The target is a MerR family transcriptional regulator from Comamonadaceae.

Target sequence: MKPQPLEYTWLDARETVTVSDLSRACGLSAAELDELVEYGALQPLEQHRAERLFSAEYVMPLRSVGRLRLDFDLDLFTVALLFGYLNRIEALERQVQSLQAQLPGYELSTGEGADT

Starting antibody Fv, numbered sequentially along its heavy (H:) and light (L:) chains: VH: EVQLLESGGGLVQPGGSLRLSCAASGFLGLISIASWVRQAPGKGLEWVSSIFLEMGFIYYADSVKGRFTISRDNSKNTLYLQMNSLRAEDTAVYYCARSNFEIISKDFVFGVWGQGTTVTVSS VL: QAVLTQPASLSASPGASASLTCTLRSGFSVSSSDIYWYQQKPGSPPQYLLRYKSDSSKQQGSGVPSRFSGSKDASANAGILLISGLQSEDEADYYCMIHRSLEMVFGGGTKLTVL

Predicted complex (target, then binder):
């Protein structure tokens, strides 16, 4: 039996997603996603097409928050807040990794220190 | 202990602009919703706009969309309302109000209000 | 049409009870809504009284006497503020409010007179 790829592995390779793709991946309706855009929690990339496009990097954190919404019966504003903080954490982690890569020996110390 | 003080109200002609300020004294963290609520003479309360101070999420009443802009300066603990294209129906006392957002209770309790600043739009 | 409808005025005697209603428009359900209540005296800003969603999900404002309480009438699609043991200082305007995310909606207010 052939293994099937993960539901959104193909989406991870894409730079953009439609509102339909995002809704399917995260479990929020298109109307709920539109409300997140009104809050300023989501920002569409392009508005001249028949469908709005969003960065594919939204998929994983929004899916995580969508799961938390179901598990804890969160309202949509709380979803927007958590999504905002998850995006900020991810951005800061990328910034730390970039700064660490510019320092001698720090990247080596993230594993076993015996290498240095 | 937390106090809010509005300023910037006054008399302005239709089509004019005003900028309202709301300075907060005392501690009220940034996980908070700040709002402008107005009350025309002899009338009830009407919500104008809200901002979640930490993330900057913003919402406006339909009656003011495109004319009013809410903003804040977290370092000065100050909320603003830029009002453009003012109309006679914008005449009101403008209150600022603050709420601690409570994730568990999911409350939008506005327990801190300023005394208000009066805006009069008249020829 | 207004989202929240409140009677314009209500009168009651000292020591009696007053029941202030806040009726939601069709398309909004009182059973799923947190109903917030504010008191406003002339020349003053509003003051938070209480929130009521259910007996297991409610909150009394700081310093608000227990004679103020919330409830709902599901058949009328209405929130209710009950004030028992009325005192002259309870004479004020009373507003209900609901919110939808960051959108807030106030009722038109009820002027309570204590005769």
């Amino acid at each position: 039996m052939k293994p099937q790829p993960l539901e959104y592995t193909w989406l991870d390779a894409r730079e953009t997603v439609t509102v339909s793709d995002l809704s399917r991946a995260c479990g929020l309706s298109a109307a709920e996603l539109d409300e997140l855009v009104e809050y300023g929690a989501l920002q569409p990339l392009e508005q001249h097409r028949a469908e709005r496009l969003f960065s594919a990097e939204y998929v994983m954190p929004l899916r995580s928050v969508g799961r938390l919404r179901l598990d804890f019966d969160l309202d949509l504003f709380t979803v927007a807040l958590l999504f905002g903080y998850l995006n900020r954490i991810e951005a800061l982690e990328r910034q730390v990794q970039s700064l660490q890569a510019q320092l001698p020996g720090y990247e080596l110390s993230t594993g076993e220190g015996a290498d240095t | 202990e937390v106090q809010l003080l509005e300023s910037g109200g006054g008399l302005v002609q239709p089509g004019g602009s005003l900028r309202l300020s709301c300075a907060a004294s005392g501690f009220l963290g940034l996980i908070s919703i700040a709002s402008w609520v107005r009350q025309a003479p002899g009338k009830g309360l009407e919500w104008v706009s809200s901002i979640f101070l930490e993330m900057g999420f913003i919402y406006y009443a339909d009656s003011v969309k495109g004319r009013f802009t809410i903003s804040r300066d977290n370092s000065k603990n100050t909320l603003y309302l830029q009002m453009n294209s003012l109309r006679a129906e914008d005449t009101a006392v403008y209150y600022c109000a603050r709420s601690n957002f409570e994730i568990i209770s999911k409350d939008f309790v506005f327990g801190v209000w300023g005394q208000g600043t009066t805006v009069t739009v008249s020829s | 049409q207004a989202v929240l409808t409140q009677p314009a005025s209500l009168s009651a005697s000292p020591g009696a009870s007053a029941s202030l209603t806040c009726t939601l428009r069709s398309g909004f359900s009182v059973s799923s809504s947190d109903i917030y209540w504010y008191q406003q005296k002339p020349g003053s800003p509003p003051q938070y009284l209480l929130r009521y969603k259910s007996d297991s999900s409610k909150q009394q404002g700081s310093g608000v006497p227990s004679r103020f309480s919330g409830s709902k009438d599901a058949s009328a699609n209405a929130g209710i503020l009950l004030i028992s043991g009325l005192q002259s200082e309870d004479e004020a305007d009373y507003y209900c409010m609901i919110h939808r995310s960051l959108e807030m909606v106030f009722g038109g207010g009820t002027k309570l007179t204590v005769l």

All structures and binding effects described here are predicted by computation, and none is measured in a laboratory.

## Step 1: H:M55W

In the starting design, which is the first parent, H:Met55 of CDR-H2 rests against the target's Gly84 and Tyr85. Replacing it with tryptophan gives a poorer predicted binder.

The variant has no reliably modelled binding mode. A rigid indole may be too bulky for a helix surface that a flexible methionine can follow.

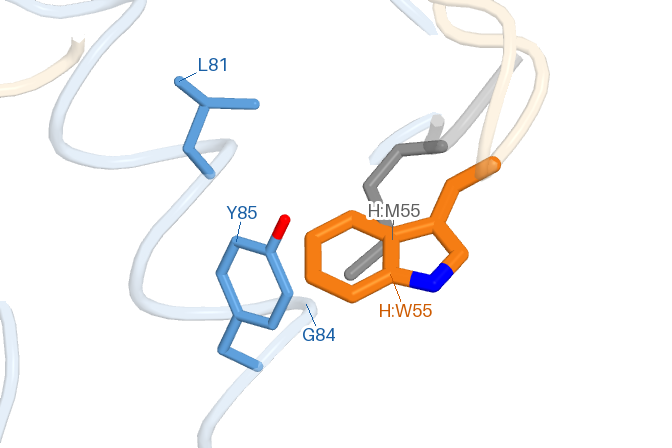
H:M55W near the target's Leu81, Gly84 and Tyr85, with the old side chain gray, the new one orange and target residues blue. Each close-up shows one of several predicted models, with close polar atoms joined by dashes; the text counts only contacts that most of the models share.

## Step 2: H:F101S

H:Phe101, in CDR-H3, lies against the target's Phe77. With serine in its place, the Fv is a poorer predicted binder than the parent.

Its position on the target is uncertain, but a small polar side chain plausibly leaves unfilled the hydrophobic space that the ring occupies.

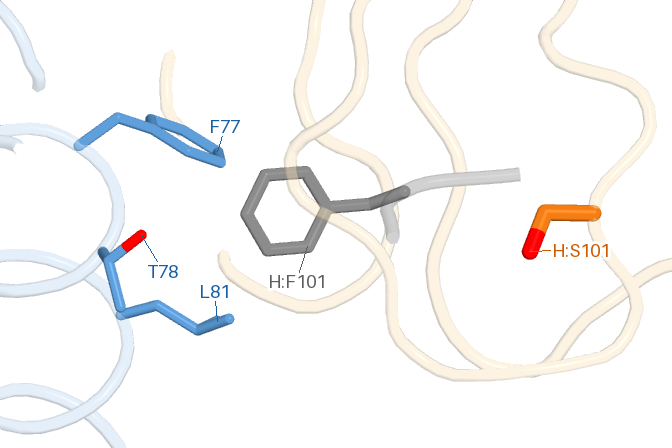
H:F101S, overlaid on the parent's pose, with the target's Phe77, Thr78 and Leu81.

## Step 3: H:F101L

Leucine now replaces the same ring beside the target's Phe77. This too is a poorer predicted binder.

No dependable contacts can be assigned. Hydrophobicity alone seems insufficient here, so the ring's size or flatness may matter.

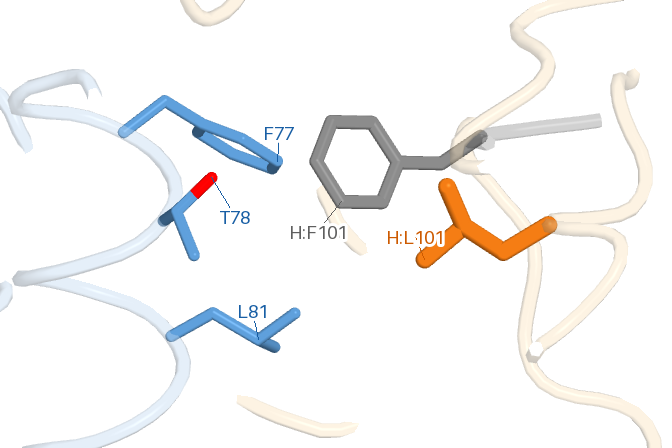
H:F101L beside the target's Phe77, Thr78 and Leu81.

## Step 4: L:L102R

L:Leu102, in CDR-L3, touches the target's Tyr39 and Phe77. An arginine here makes a poorer predicted binder.

The complex cannot be modelled with confidence. A long, charged side chain is probably ill suited to the nonpolar contact that leucine makes with these rings.

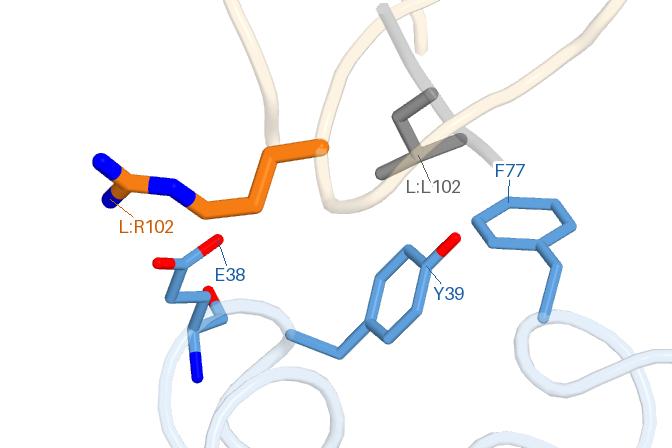
L:L102R with the target's Glu38, Tyr39 and Phe77.

## Step 5: H:F52I

Isoleucine replaces H:Phe52, a CDR-H2 residue that meets the target's Phe77 and Leu81. The result is a poorer predicted binder.

No trustworthy pose emerges. Since both side chains are hydrophobic, the cause may lie in the particular shape of isoleucine.

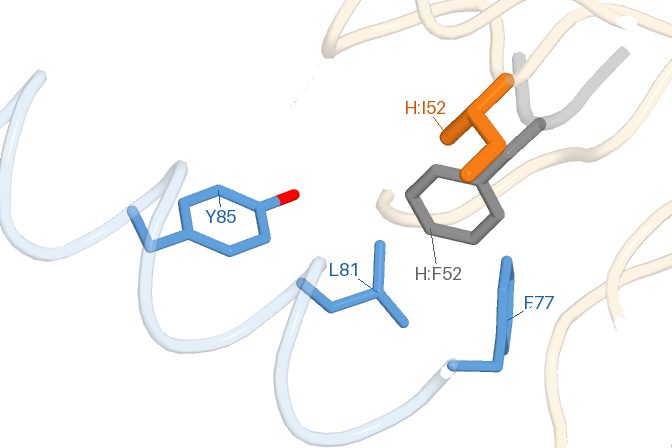
H:F52I near the target's Phe77, Leu81 and Tyr85.

## Step 6: H:F52V

The ring of H:Phe52, against the target's Phe77 and Leu81, gives way to valine. The variant is a comparable predicted binder, and the parent is retained.

Valine reaches both target residues, and H:Ile31 gains a contact with the target's Leu81, perhaps making up for the lost bulk. A ring thus appears dispensable here, although the contacts do not explain why valine is tolerated and isoleucine is not.

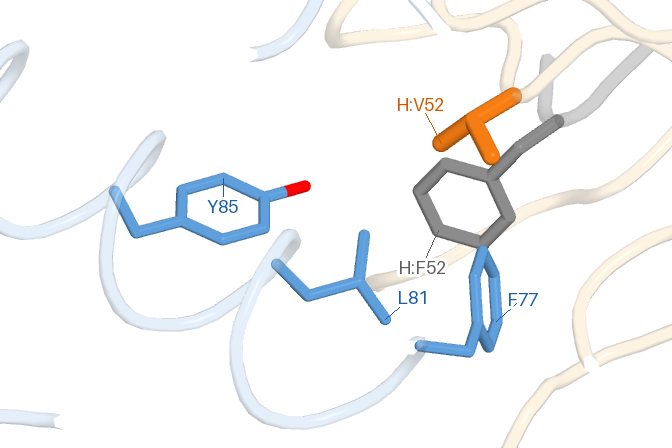
H:F52V near the target's Phe77, Leu81 and Tyr85.

## Step 7: H:F108P

H:Phe108, in CDR-H3, is another neighbour of the target's Phe77. Exchanging it for proline yields a poorer predicted binder.

The binding mode is unresolved. Proline removes the aromatic surface and constrains the loop's backbone, and either effect could be responsible.

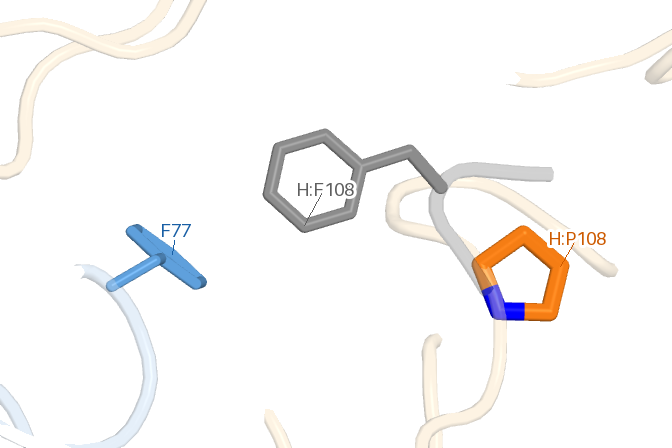
H:F108P with the target's Phe77.

## Step 8: H:F101I

Isoleucine takes the place of H:Phe101, which adjoins the target's Phe77. The variant is a poorer predicted binder, so the starting design remains the parent.

Again the pose is unreliable. Taken with serine and leucine, this result suggests a preference for an aromatic side chain.

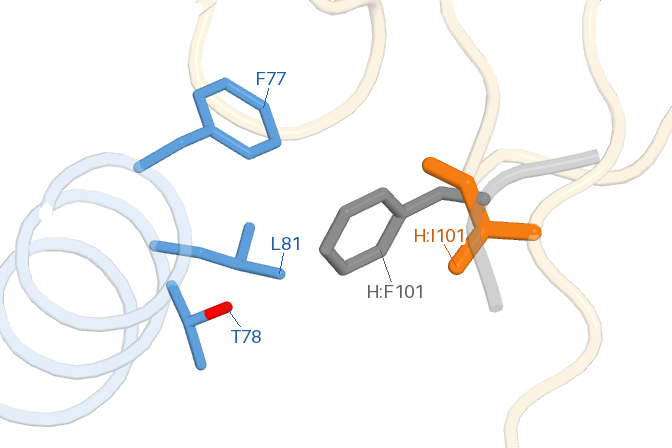
H:F101I, overlaid on the parent's pose, with the target's Phe77, Thr78 and Leu81.

## Step 9: L:S101G

L:Ser101, in CDR-L3, sits against the target's Tyr39 and forms a hydrogen bond with it. Reducing it to glycine gives a better predicted binder, which becomes the parent.

Glycine only grazes the target's Tyr39, Asp75 and Phe77, while H:Tyr59 gains a contact with the target's Glu35. Extra room or backbone freedom may be worth more than the hydrogen bond, whose partners must shed water to form it.

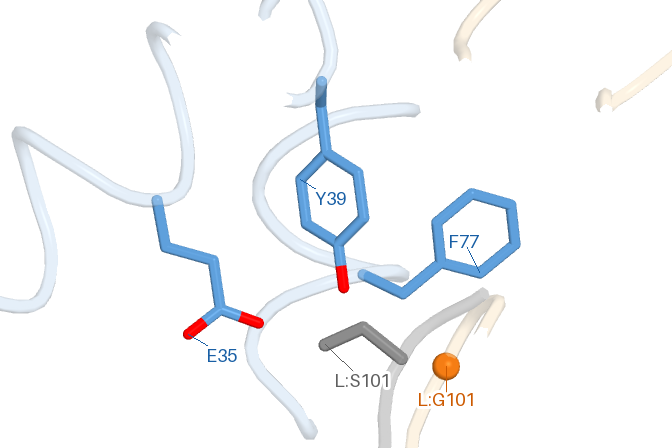
L:S101G with the target's Glu35, Tyr39 and Phe77.

## Step 10: H:E54D

In the new parent, H:Glu54 of CDR-H2 touches and hydrogen-bonds to the target's Tyr85, and forms a salt bridge with its Arg88. Shortening it to aspartate produces a better predicted binder, and the replacement is carried forward.

Aspartate preserves these interactions and adds a hydrogen bond to Arg88 involving the backbone, while H:Tyr59 loses its contact with the target's Glu35. The shorter side chain probably presents the same charge in a snugger geometry, with less flexibility to give up.

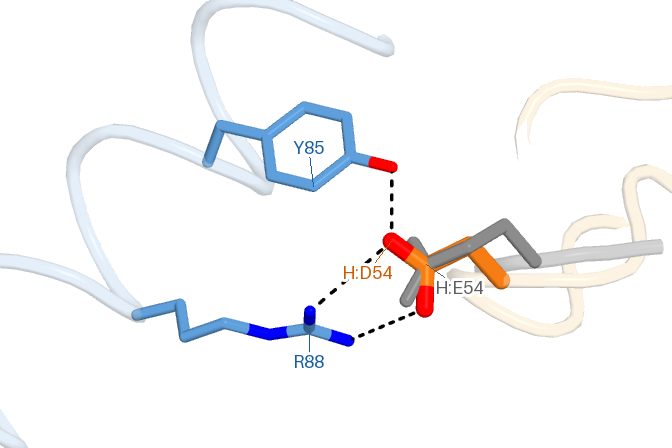
H:E54D beside the target's Tyr85 and Arg88.

## Step 11: L:G101S

L:Gly101, which now only brushes the target's Phe77, is changed back to serine. The revertant is a poorer predicted binder, so glycine stays.

Serine recovers its hydrogen bond to the target's Tyr39 and lies against both that ring and Phe77. Glycine is therefore preferred in both backgrounds despite making less contact, which points to crowding or loop conformation as a possible cause.

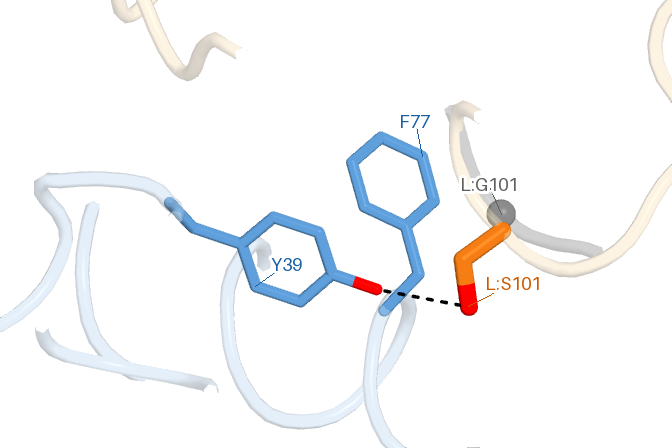
L:G101S with the target's Tyr39 and Phe77.

## Step 12: H:M55L

In the parent, H:Met55 lies along the target's Gly84, Tyr85 and Arg88. With leucine here, the Fv is a better predicted binder and takes over as parent.

Leucine keeps the contacts with Gly84 and Tyr85 and trades Arg88 for the target's Leu81. Its compact, branched shape seems to fit the hydrophobic part of this helix more closely than methionine does, without the bulk of tryptophan.

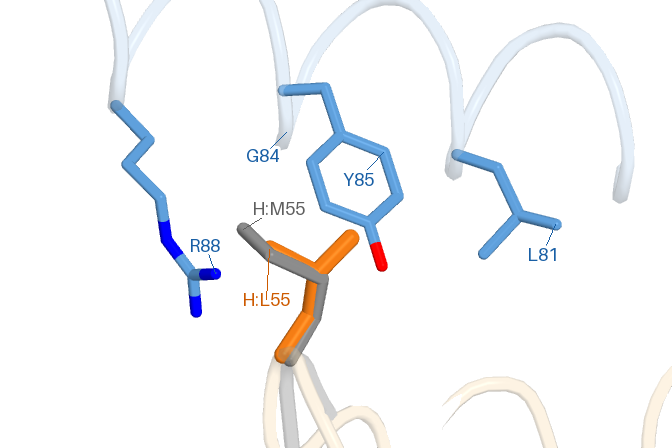
H:M55L with the target's Leu81, Gly84, Tyr85 and Arg88.

## Step 13: H:F57W

H:Phe57, in CDR-H2, nestles among the target's Tyr39, Gly40, Ala41, Ala80 and Leu81. Enlarging it to tryptophan makes a much poorer predicted binder.

The indole loses Gly40 and reaches the target's Gly84, and its neighbours suffer. H:Ile58 loses its backbone-to-backbone hydrogen bond with the target's Tyr39, H:Asp54 its backbone hydrogen bond with Arg88, and H:Leu55 its contact with Leu81. The larger ring probably wedges the loop away from the target.

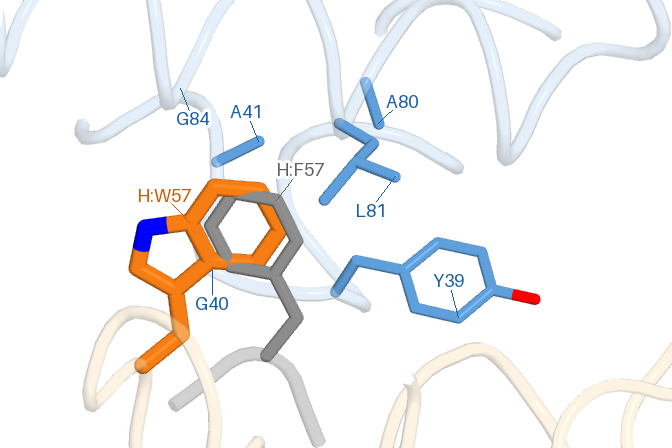
H:F57W among the target's Tyr39, Gly40, Ala41, Ala80, Leu81 and Gly84.

## Step 14: H:F101Y

H:Phe101, which has no consistent target contact in the current parent, is replaced by tyrosine. The variant is a similar predicted binder, and phenylalanine is kept.

Tyrosine makes no lasting contact either. A ring here may help to shape CDR-H3, but the nonaromatic replacements belong to an earlier parent, so the position may simply have become less sensitive.

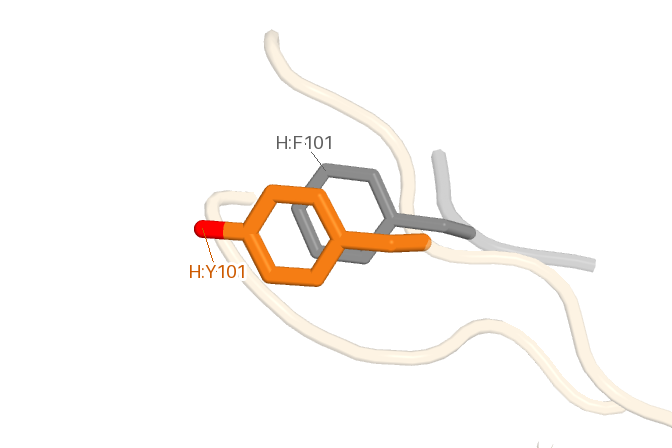
H:F101Y, with no target residue near enough to be drawn.

## The resulting design

The best design carries H:E54D+H:M55L+L:S101G. It is a much better predicted binder than the starting Fv, and its interface is modelled with moderate confidence.

Final sequence: VH: EVQLLESGGGLVQPGGSLRLSCAASGFLGLISIASWVRQAPGKGLEWVSSIFLDLGFIYYADSVKGRFTISRDNSKNTLYLQMNSLRAEDTAVYYCARSNFEIISKDFVFGVWGQGTTVTVSS VL: QAVLTQPASLSASPGASASLTCTLRSGFSVSSSDIYWYQQKPGSPPQYLLRYKSDSSKQQGSGVPSRFSGSKDASANAGILLISGLQSEDEADYYCMIHRGLEMVFGGGTKLTVL

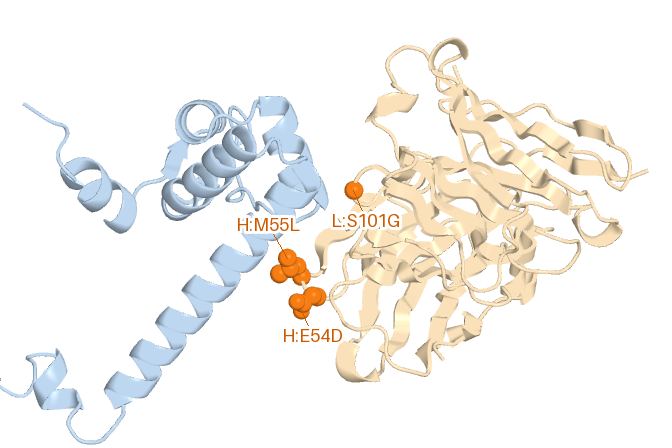
The whole final complex, with the target pale blue, the binder pale orange and the side chains that differ from the start as orange spheres.

## What the target wants

The predictions favor hydrophobic cover for the target's Tyr39, Phe77, Leu81 and Tyr85, supplied mostly by CDR-H2. H:Phe57 fits between a target loop and helix, H:Leu55 lies over the target's Gly84, and H:Phe52, for which valine can stand in, spans Phe77, Leu81 and Tyr85. H:Ile33 adds to the cover on Phe77, and L:Leu102 meets both Phe77 and Tyr39, with glycine preferred beside it at L:101.

Polar contacts border this patch. The short acid H:Asp54 engages the target's Tyr85 and Arg88, and the H:Ile58 backbone pairs with that of its Tyr39. The target's Glu38 touches H:Tyr59 and forms a salt bridge with the framework residue H:Lys65.

The predictions disfavor tryptophan at H:55 and especially at H:57, arginine at L:102, isoleucine at H:52, proline at H:108 and, at least in the starting design, loss of the ring at H:101. They favor small adjustments of length and shape over added bulk.